# Designing a minibinder against a CheW-like protein

How can a small helical protein cover a surface where oily side chains lie beside charged and polar ones? Burying the first kind is favorable, while burying the second usually requires partners to replace the water lost. A site on this CheW-like domain-containing protein from Bacillales poses that problem.

Target: MENSQKVVVFDSGNEEYAISIETVLSIEKNDTITPIPHLPSFMLGIINVRGELVPVLDFEEILYHRSSEDFEQAKILVLKTNQLSLAIRVKDAKEIIDIEPENLKQVGLVAYSNTTYFTAIAHLEDRLITMVDPAILVNSLDGMKEIQEYMNEVKKEQISI

Starting binder, 63 residues: NRMTPDELFDAFDELYVEKKLSLSDDERDELRAAYRRMRRYKKEGNLDEKREEFEDLYRRLAQ

The predicted pose of the binder on its target:
């Protein structure tokens, strides 16, 4: 039996992206990010999600090497990768949809691909939605180890923000 | 060599993923329009007959 895949669709760089809903713990409003100096520029800061401190990464900066604007409608996708240890800020996340398997084409299996974290393309009428594996993306980032070490120290101290 | 209809879709998917971070907005719009036309022609049963325009577009954008 083939099952549809439920995904969160979001915008970045005038393109549509999606992440499997199974990896999304929550979608938070873009406010109350506490910036942290001396960490990689794509780290916007930390947020408190129901008592857990979570680093927030700038998705547009990771992909396009430019800082995103602080849009009022921006959303923070809290992800359960590495046991729910991170979030990404995206331009907008208005939509949760089901993608039928026949509309989803796996990509990035070719050795010459430079975008291995783009795992599939969803074809929905005139929309092209790029599927992203956040664990693959994050594992490709310089400085993620420093961020994780910082977060481990902050969580051990249980600092209230 | 000629691409089958399925090979055309596969080639465009790989091109889009490989190039999407570097293509202009106009080029991405052109790809979306090409996908729409390819889907229509495939449904009508004449995509193989029309494939040359898409092979030409693919070669141009893959440069």
């Amino acid at each position: 039996m083939e099952n549809s895949q439920k995904v969160v669709v979001f915008d970045s760089g005038n393109e549509e992206y999606a992440i499997s809903i199974e990896t999304v713990l929550s979608i938070e409003k873009n406010d109350t990010i506490t910036p942290i100096p001396h960490l990689p520029s794509f780290m916007l800061g930390i947020i408190n999600v129901r008592g857990e401190l979570v680093p927030v990464l700038d998705f547009e900066e990771i992909l396009y090497h430019r800082s995103s604007e602080d849009f009022e409608q921006a959303k923070i996708l809290v992800l359960k990768t590495n046991q729910l240890s991170l979030a990404i800020r995206v331009k907008d996340a208005k939509e949760i949809i089901d993608i039928e398997p026949e509309n989803l084409k796996q990509v990035g299996l070719v050795a010459y691909s430079n975008t291995t974290y783009f795992t599939a393309i969803a074809h929905l009428e005139d929309r092209l939605i790029t599927m992203v594996d956040p664990a693959i993306l994050v594992n490709s980032l310089d400085g993620m180890k420093e961020i994780q070490e910082y977060m481990n120290e902050v969580k051990k101290e249980q600092i209230s923000i | 060599n000629r691409m089958t209809p399925d090979e055309l879709f596969d080639a465009f998917d790989e091109l889009y993923v490989e190039k999407k971070l570097s293509l202009s907005d106009d080029e991405r719009d052109e790809l979306r329009a090409a996908y729409r036309r390819m889907r229509r022609y495939k449904k009508e049963g004449n995509l193989d007959e029309k494939r040359e325009e898409f092979e030409d577009l693919y070669r141009r954008l893959a440069q």

All structures and binding outcomes here are computed, not measured. Each step makes replacements in the running best, initially the starting binder.

## Step 1

After valine 17 to alanine and arginine 32 to lysine, how does the binder compare?

Result: It is predicted to bind better, and both replacements carry forward. On the first helix, Ala17 keeps target Val107 and a backbone hydrogen bond to Thr115, but releases Phe118 and Ile121. On the second, Lys32 preserves the salt bridge to target Glu15. Binder Glu14 gains target Val107 and Gly108, so the helix may settle differently, though neither replacement can be credited alone.

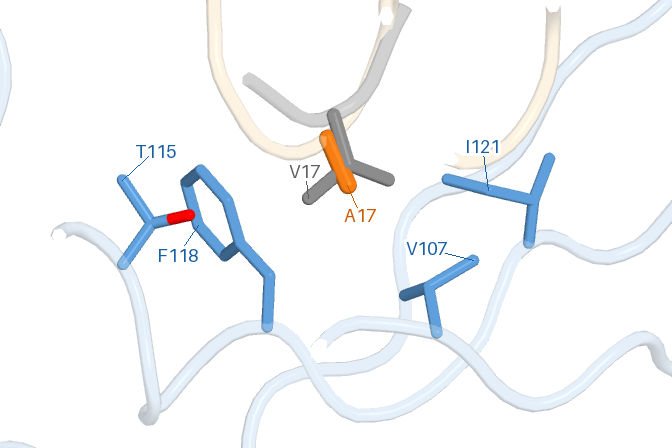
Valine 17 to alanine (old side chain gray, new orange), with target Val107, Thr115, Phe118 and Ile121 in blue. These views use one predicted model apiece and draw its polar contacts as dashes; a bond that most other predictions lack is treated as absent in the text.

## Step 2

Where does glutamate 14 to aspartate with alanine 17 to valine land?

Result: Below the running best in predicted binding. Val17 regains target Phe118 and Ile121 but loses the Thr115 bond. The shorter Asp14 only grazes target Val107 and loses its hydrogen bond to the Gly108 backbone.

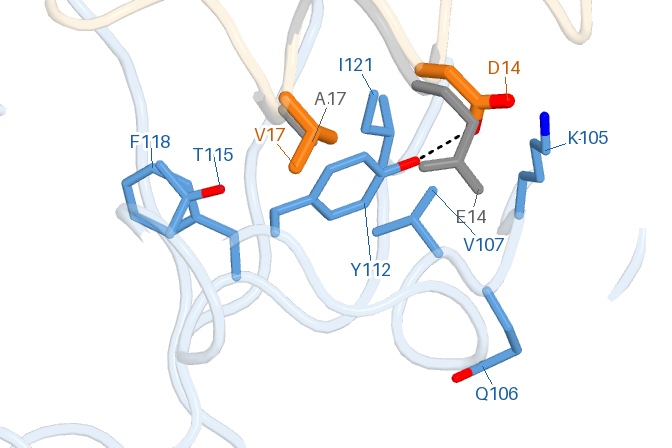
Alanine 17 to valine and glutamate 14 to aspartate, with target Val107, Thr115 and Phe118.

## Step 3

Is binding better after aspartate 13 to tryptophan and arginine 36 to tyrosine?

Result: No, it is predicted to be worse. Both rings add packing, including against target Leu128, but Asp13's hydrogen bond to target His123 disappears. The added surface may not repay the lost polar pairing.

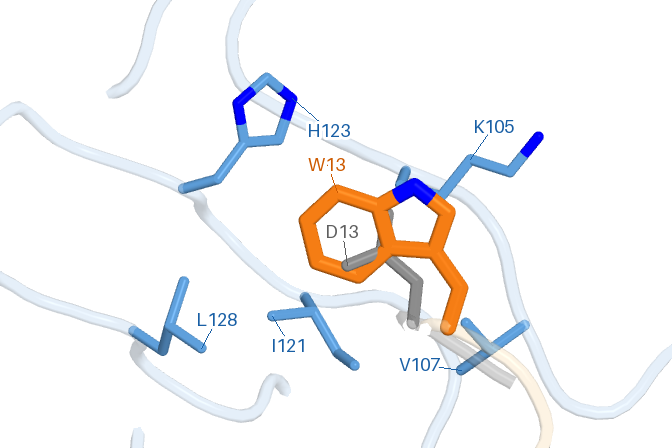
Aspartate 13 to tryptophan, with target Lys105, His123 and Leu128.

## Step 4

Is there any cause for concern in alanine 17 to glutamate with tyrosine 35 to glutamate?

Result: Yes, predicted binding worsens greatly. No reliable pose emerges. Ala17 and Tyr35 ordinarily touch target Val107 and Leu128 respectively, nonpolar neighbors that plausibly suit a carboxylate poorly.

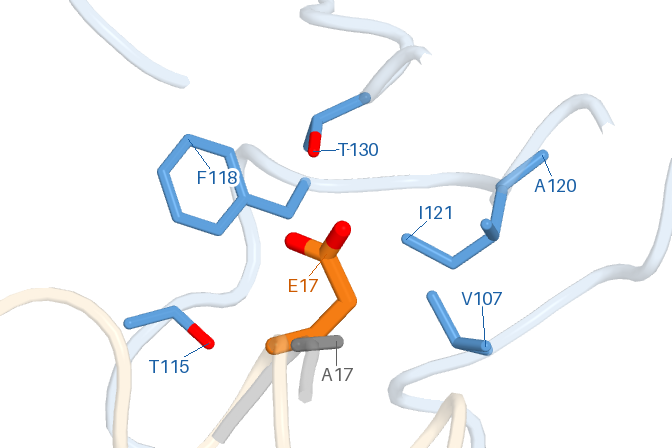
Alanine 17 to glutamate, laid onto the earlier pose, with target Val107, Phe118 and Ile121.

## Step 5

Would one expect leucine 21 to proline to bind less well, or better?

Result: Far weaker binding is expected. Leu21, on the first helix, rests against target Leu63, Tyr64 and Phe118. With proline, the binder adopts another pose in which this position has no lasting contact.

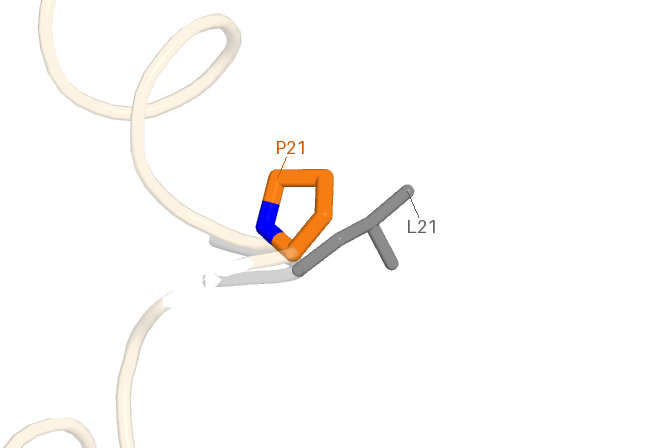
Leucine 21 to proline, with the old binder laid onto the new pose.

## Step 6

What happens with leucine 21 to valine and arginine 39 to tyrosine?

Result: Modelled binding weakens. Val21 keeps leucine's partners but may fill the space less well. Tyr39 trades arginine's hydrogen bond to the target's Glu125 backbone for one to His123.

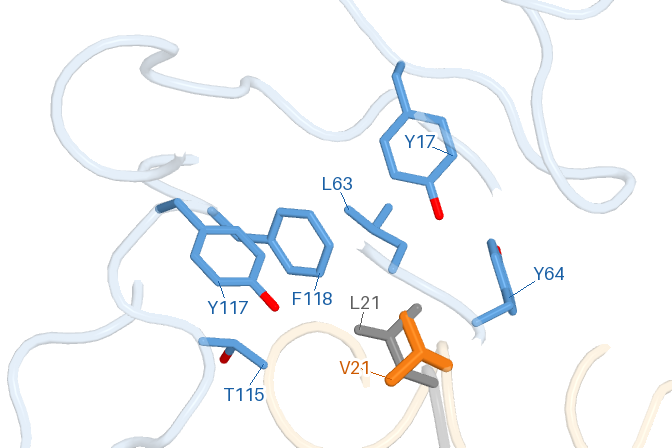
Leucine 21 to valine, with target Leu63, Tyr64 and Phe118.

## Step 7

Following leucine 21 to tryptophan, how does the binder compare?

Result: It is predicted to bind far worse. Its placement becomes uncertain, perhaps because the double ring is too bulky for the patch leucine occupies.

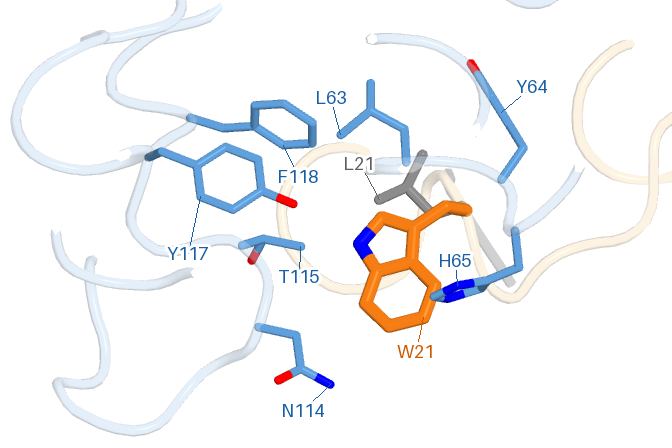
Leucine 21 to tryptophan, with target Leu63, Tyr64 and Phe118.

## Step 8

Where does glutamate 18 to alanine with lysine 20 to leucine land?

Result: Above the running best in predicted binding, and both carry forward. Ala18 gives up a hydrogen bond to target Ser113. Leu20 loses lysine's salt bridge to target Glu15 and hydrogen bond to Thr130, yet nestles against both residues, plus Tyr17 and Phe118. Leucine may be cheaper to bury beside these rings than a charge, though the replacements are not tested separately.

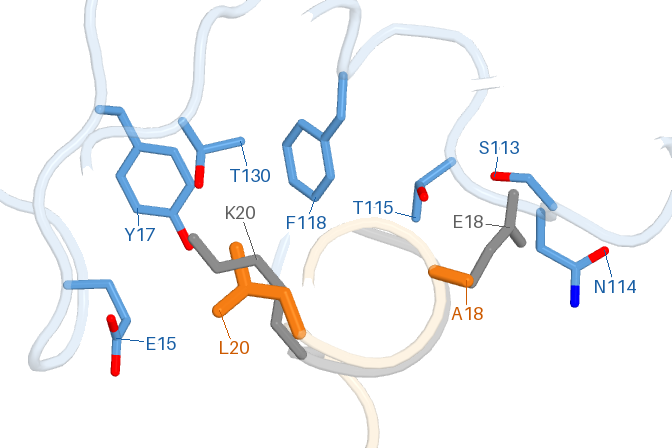
Lysine 20 to leucine and glutamate 18 to alanine, with target Glu15, Tyr17, Ser113 and Phe118.

## Step 9

Is binding better after glutamate 14 to glutamine and leucine 21 to proline?

Result: No, the prediction is about unchanged, and the running best stays. Gln14 retains the bond to target Gly108. This time Pro21 holds leucine's partners and adds target Thr115, so proline can fit in some sequence contexts.

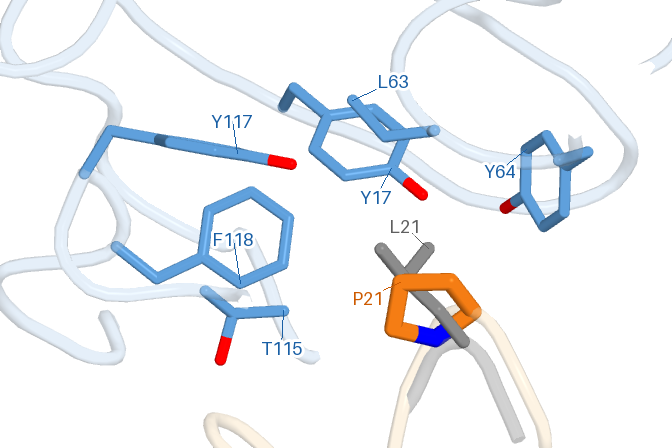
Leucine 21 to proline, with target Leu63, Tyr64, Thr115 and Phe118.

## Step 10

Need we worry about alanine 17 to threonine with leucine 21 to phenylalanine, or not?

Result: Yes, predicted binding falls sharply. The binder cannot be placed reliably. Both side chains grow, so crowding near target Val107 or Tyr64 is possible.

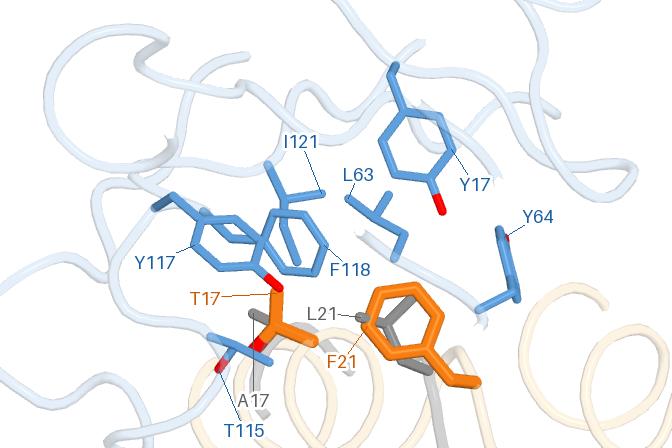
Leucine 21 to phenylalanine and alanine 17 to threonine, with target Tyr64, Thr115 and Phe118.

## Step 11

Would one expect weaker or stronger binding from leucine 21 to proline with arginine 39 to lysine?

Result: Much weaker binding is expected. There is no dependable pose, and Arg39 only brushes target Glu125 beforehand, so contacts do not explain the contrast with step 9.

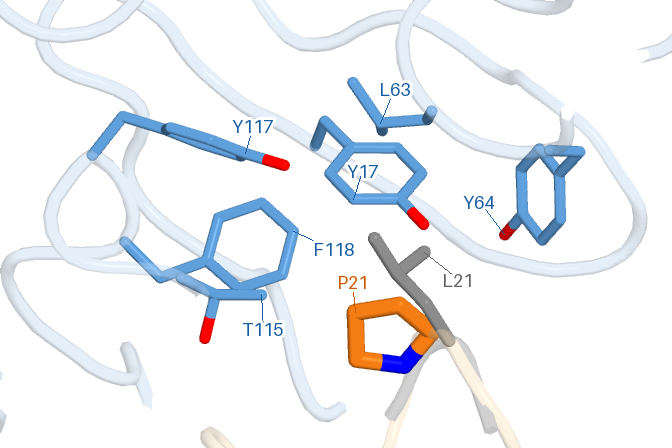
Leucine 21 to proline, laid onto the earlier pose, with target Leu63, Tyr64 and Phe118.

## Step 12

What happens with leucine 21 to tyrosine?

Result: Computed binding gets much weaker. Tyr21 touches target Tyr64 and Thr115 but loses Leu63 and Phe118, suggesting that the ring cannot settle where leucine does.

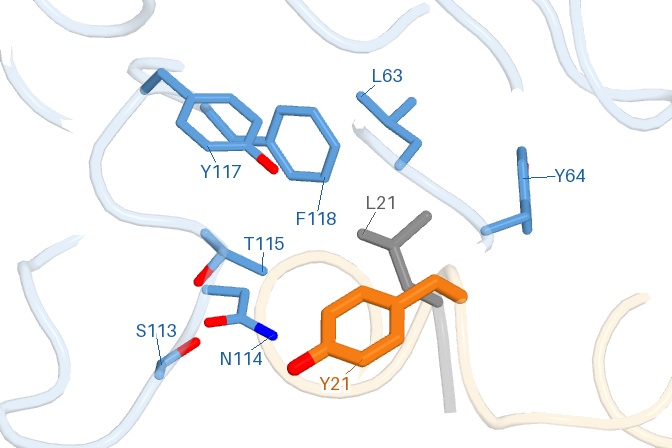
Leucine 21 to tyrosine, with target Leu63, Tyr64, Thr115 and Phe118.

## Step 13

Following alanine 17 to leucine, how does the binder compare?

Result: It is predicted to bind worse. Leu17 reaches target Ile121 and Thr130 but loses the backbone bond to Thr115. Extra bulk may hold the helix away from that loop.

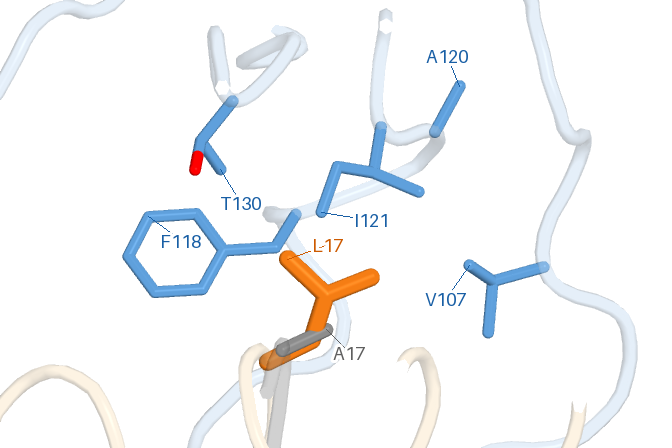
Alanine 17 to leucine, with target Val107, Ile121 and Thr130.

## Step 14

Where does aspartate 13 to glutamine with arginine 39 to lysine land?

Result: Far below the running best in predicted binding. Gln13 still touches target His123 but no longer hydrogen bonds to it, while Lys39 bonds to the target's Glu125 backbone. The lost bond echoes step 3, though neither step isolates it.

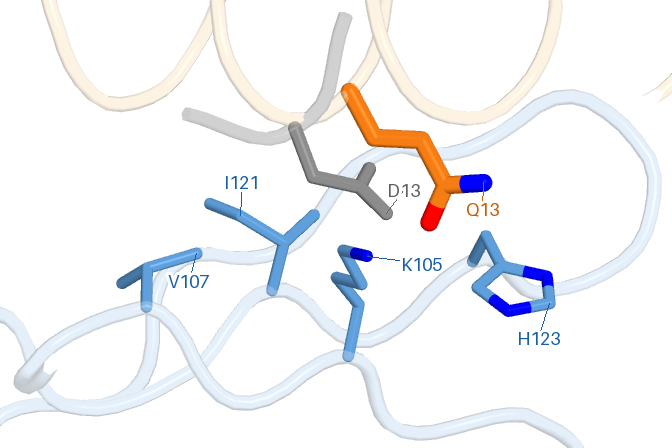
Aspartate 13 to glutamine, with target Lys105 and His123.

## Step 15

Is binding better after lysine 32 to histidine?

Result: No, it is predicted to be far worse. The salt bridge to target Glu15 becomes a hydrogen bond, with added packing against Leu128. Histidine is mostly neutral, so the positive charge probably matters.

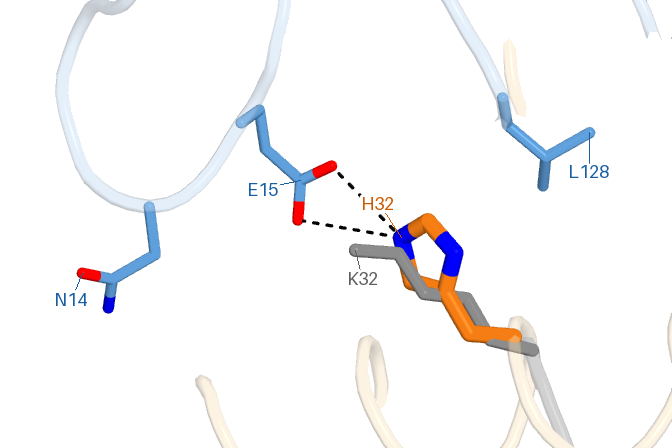
Lysine 32 to histidine, with target Asn14, Glu15 and Leu128.

## Step 16

Should alanine 17 to valine with leucine 21 to isoleucine concern us, or not?

Result: Yes, binding is predicted to worsen. Val17 gains target Phe118 but loses the Thr115 bond, as in step 2. Ile21 keeps leucine's partners and adds target Thr115. Both side chains branch near the backbone, which helices generally disfavor.

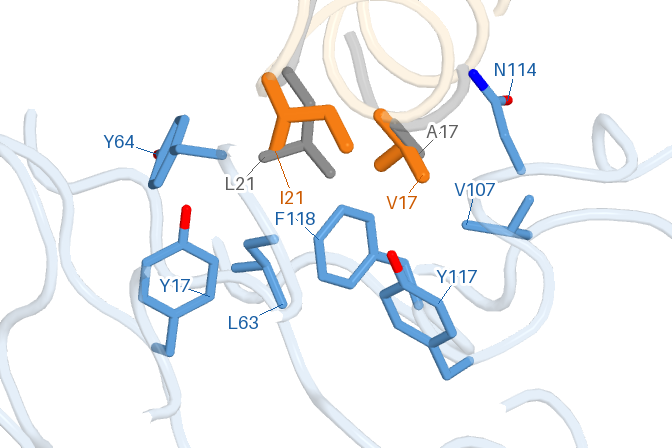
Leucine 21 to isoleucine and alanine 17 to valine, with target Leu63, Tyr64, Val107 and Phe118.

## Step 17

Would one expect tyrosine 16 to tryptophan to bind less well, or better?

Result: Better binding is expected, and the replacement is kept. On the first helix, Trp16 retains target Ile121 and Leu128, lies against Glu15, and hydrogen bonds to Thr130 instead of Glu15. The larger ring seems to suit these strands by combining broad packing with a hydrogen bond donor.

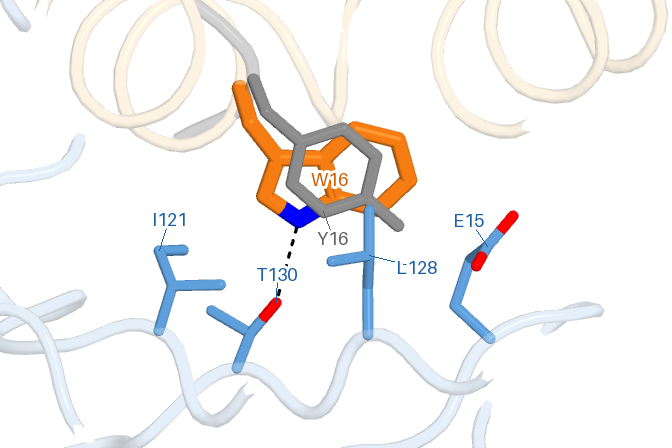
Tyrosine 16 to tryptophan, with target Glu15, Ile121, Leu128 and Thr130.

## What this target wants

The best design combines steps 1, 8 and 17, and is predicted to bind far better than the start, in a confidently modelled pose.

Final binder: NRMTPDELFDAFDELWAAKLLSLSDDERDELKAAYRRMRRYKKEGNLDEKREEFEDLYRRLAQ

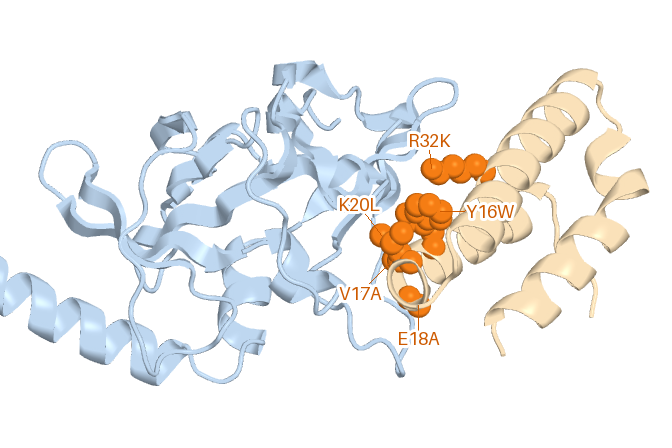
The final complex, target pale blue and binder pale orange, with side chains that differ from the start as orange spheres.

The predictions favor a nonpolar face on the binder's first helix: Trp16 against target Ile121 and Leu128, Leu20 against target Tyr17 and Phe118, and Leu21 against target Leu63, Tyr64 and Phe118. Among them sits a small Ala17, its backbone bonded to target Thr115.

Around this face, they favor polar partners: Asp13 for target His123, Glu14 for the target's Gly108 backbone, and positively charged Lys32 for target Glu15. Binder Arg28 also pairs with that glutamate, and binder Tyr35 covers target His123 and Leu128, though neither is tested alone.

They disfavor enlarging binder position 17, aromatic rings at 21 and histidine at 32. Proline at 21 is risky, being tolerated in only one context. Added contact alone does not reliably improve predicted binding, particularly when a hydrogen bond or salt bridge is lost with it.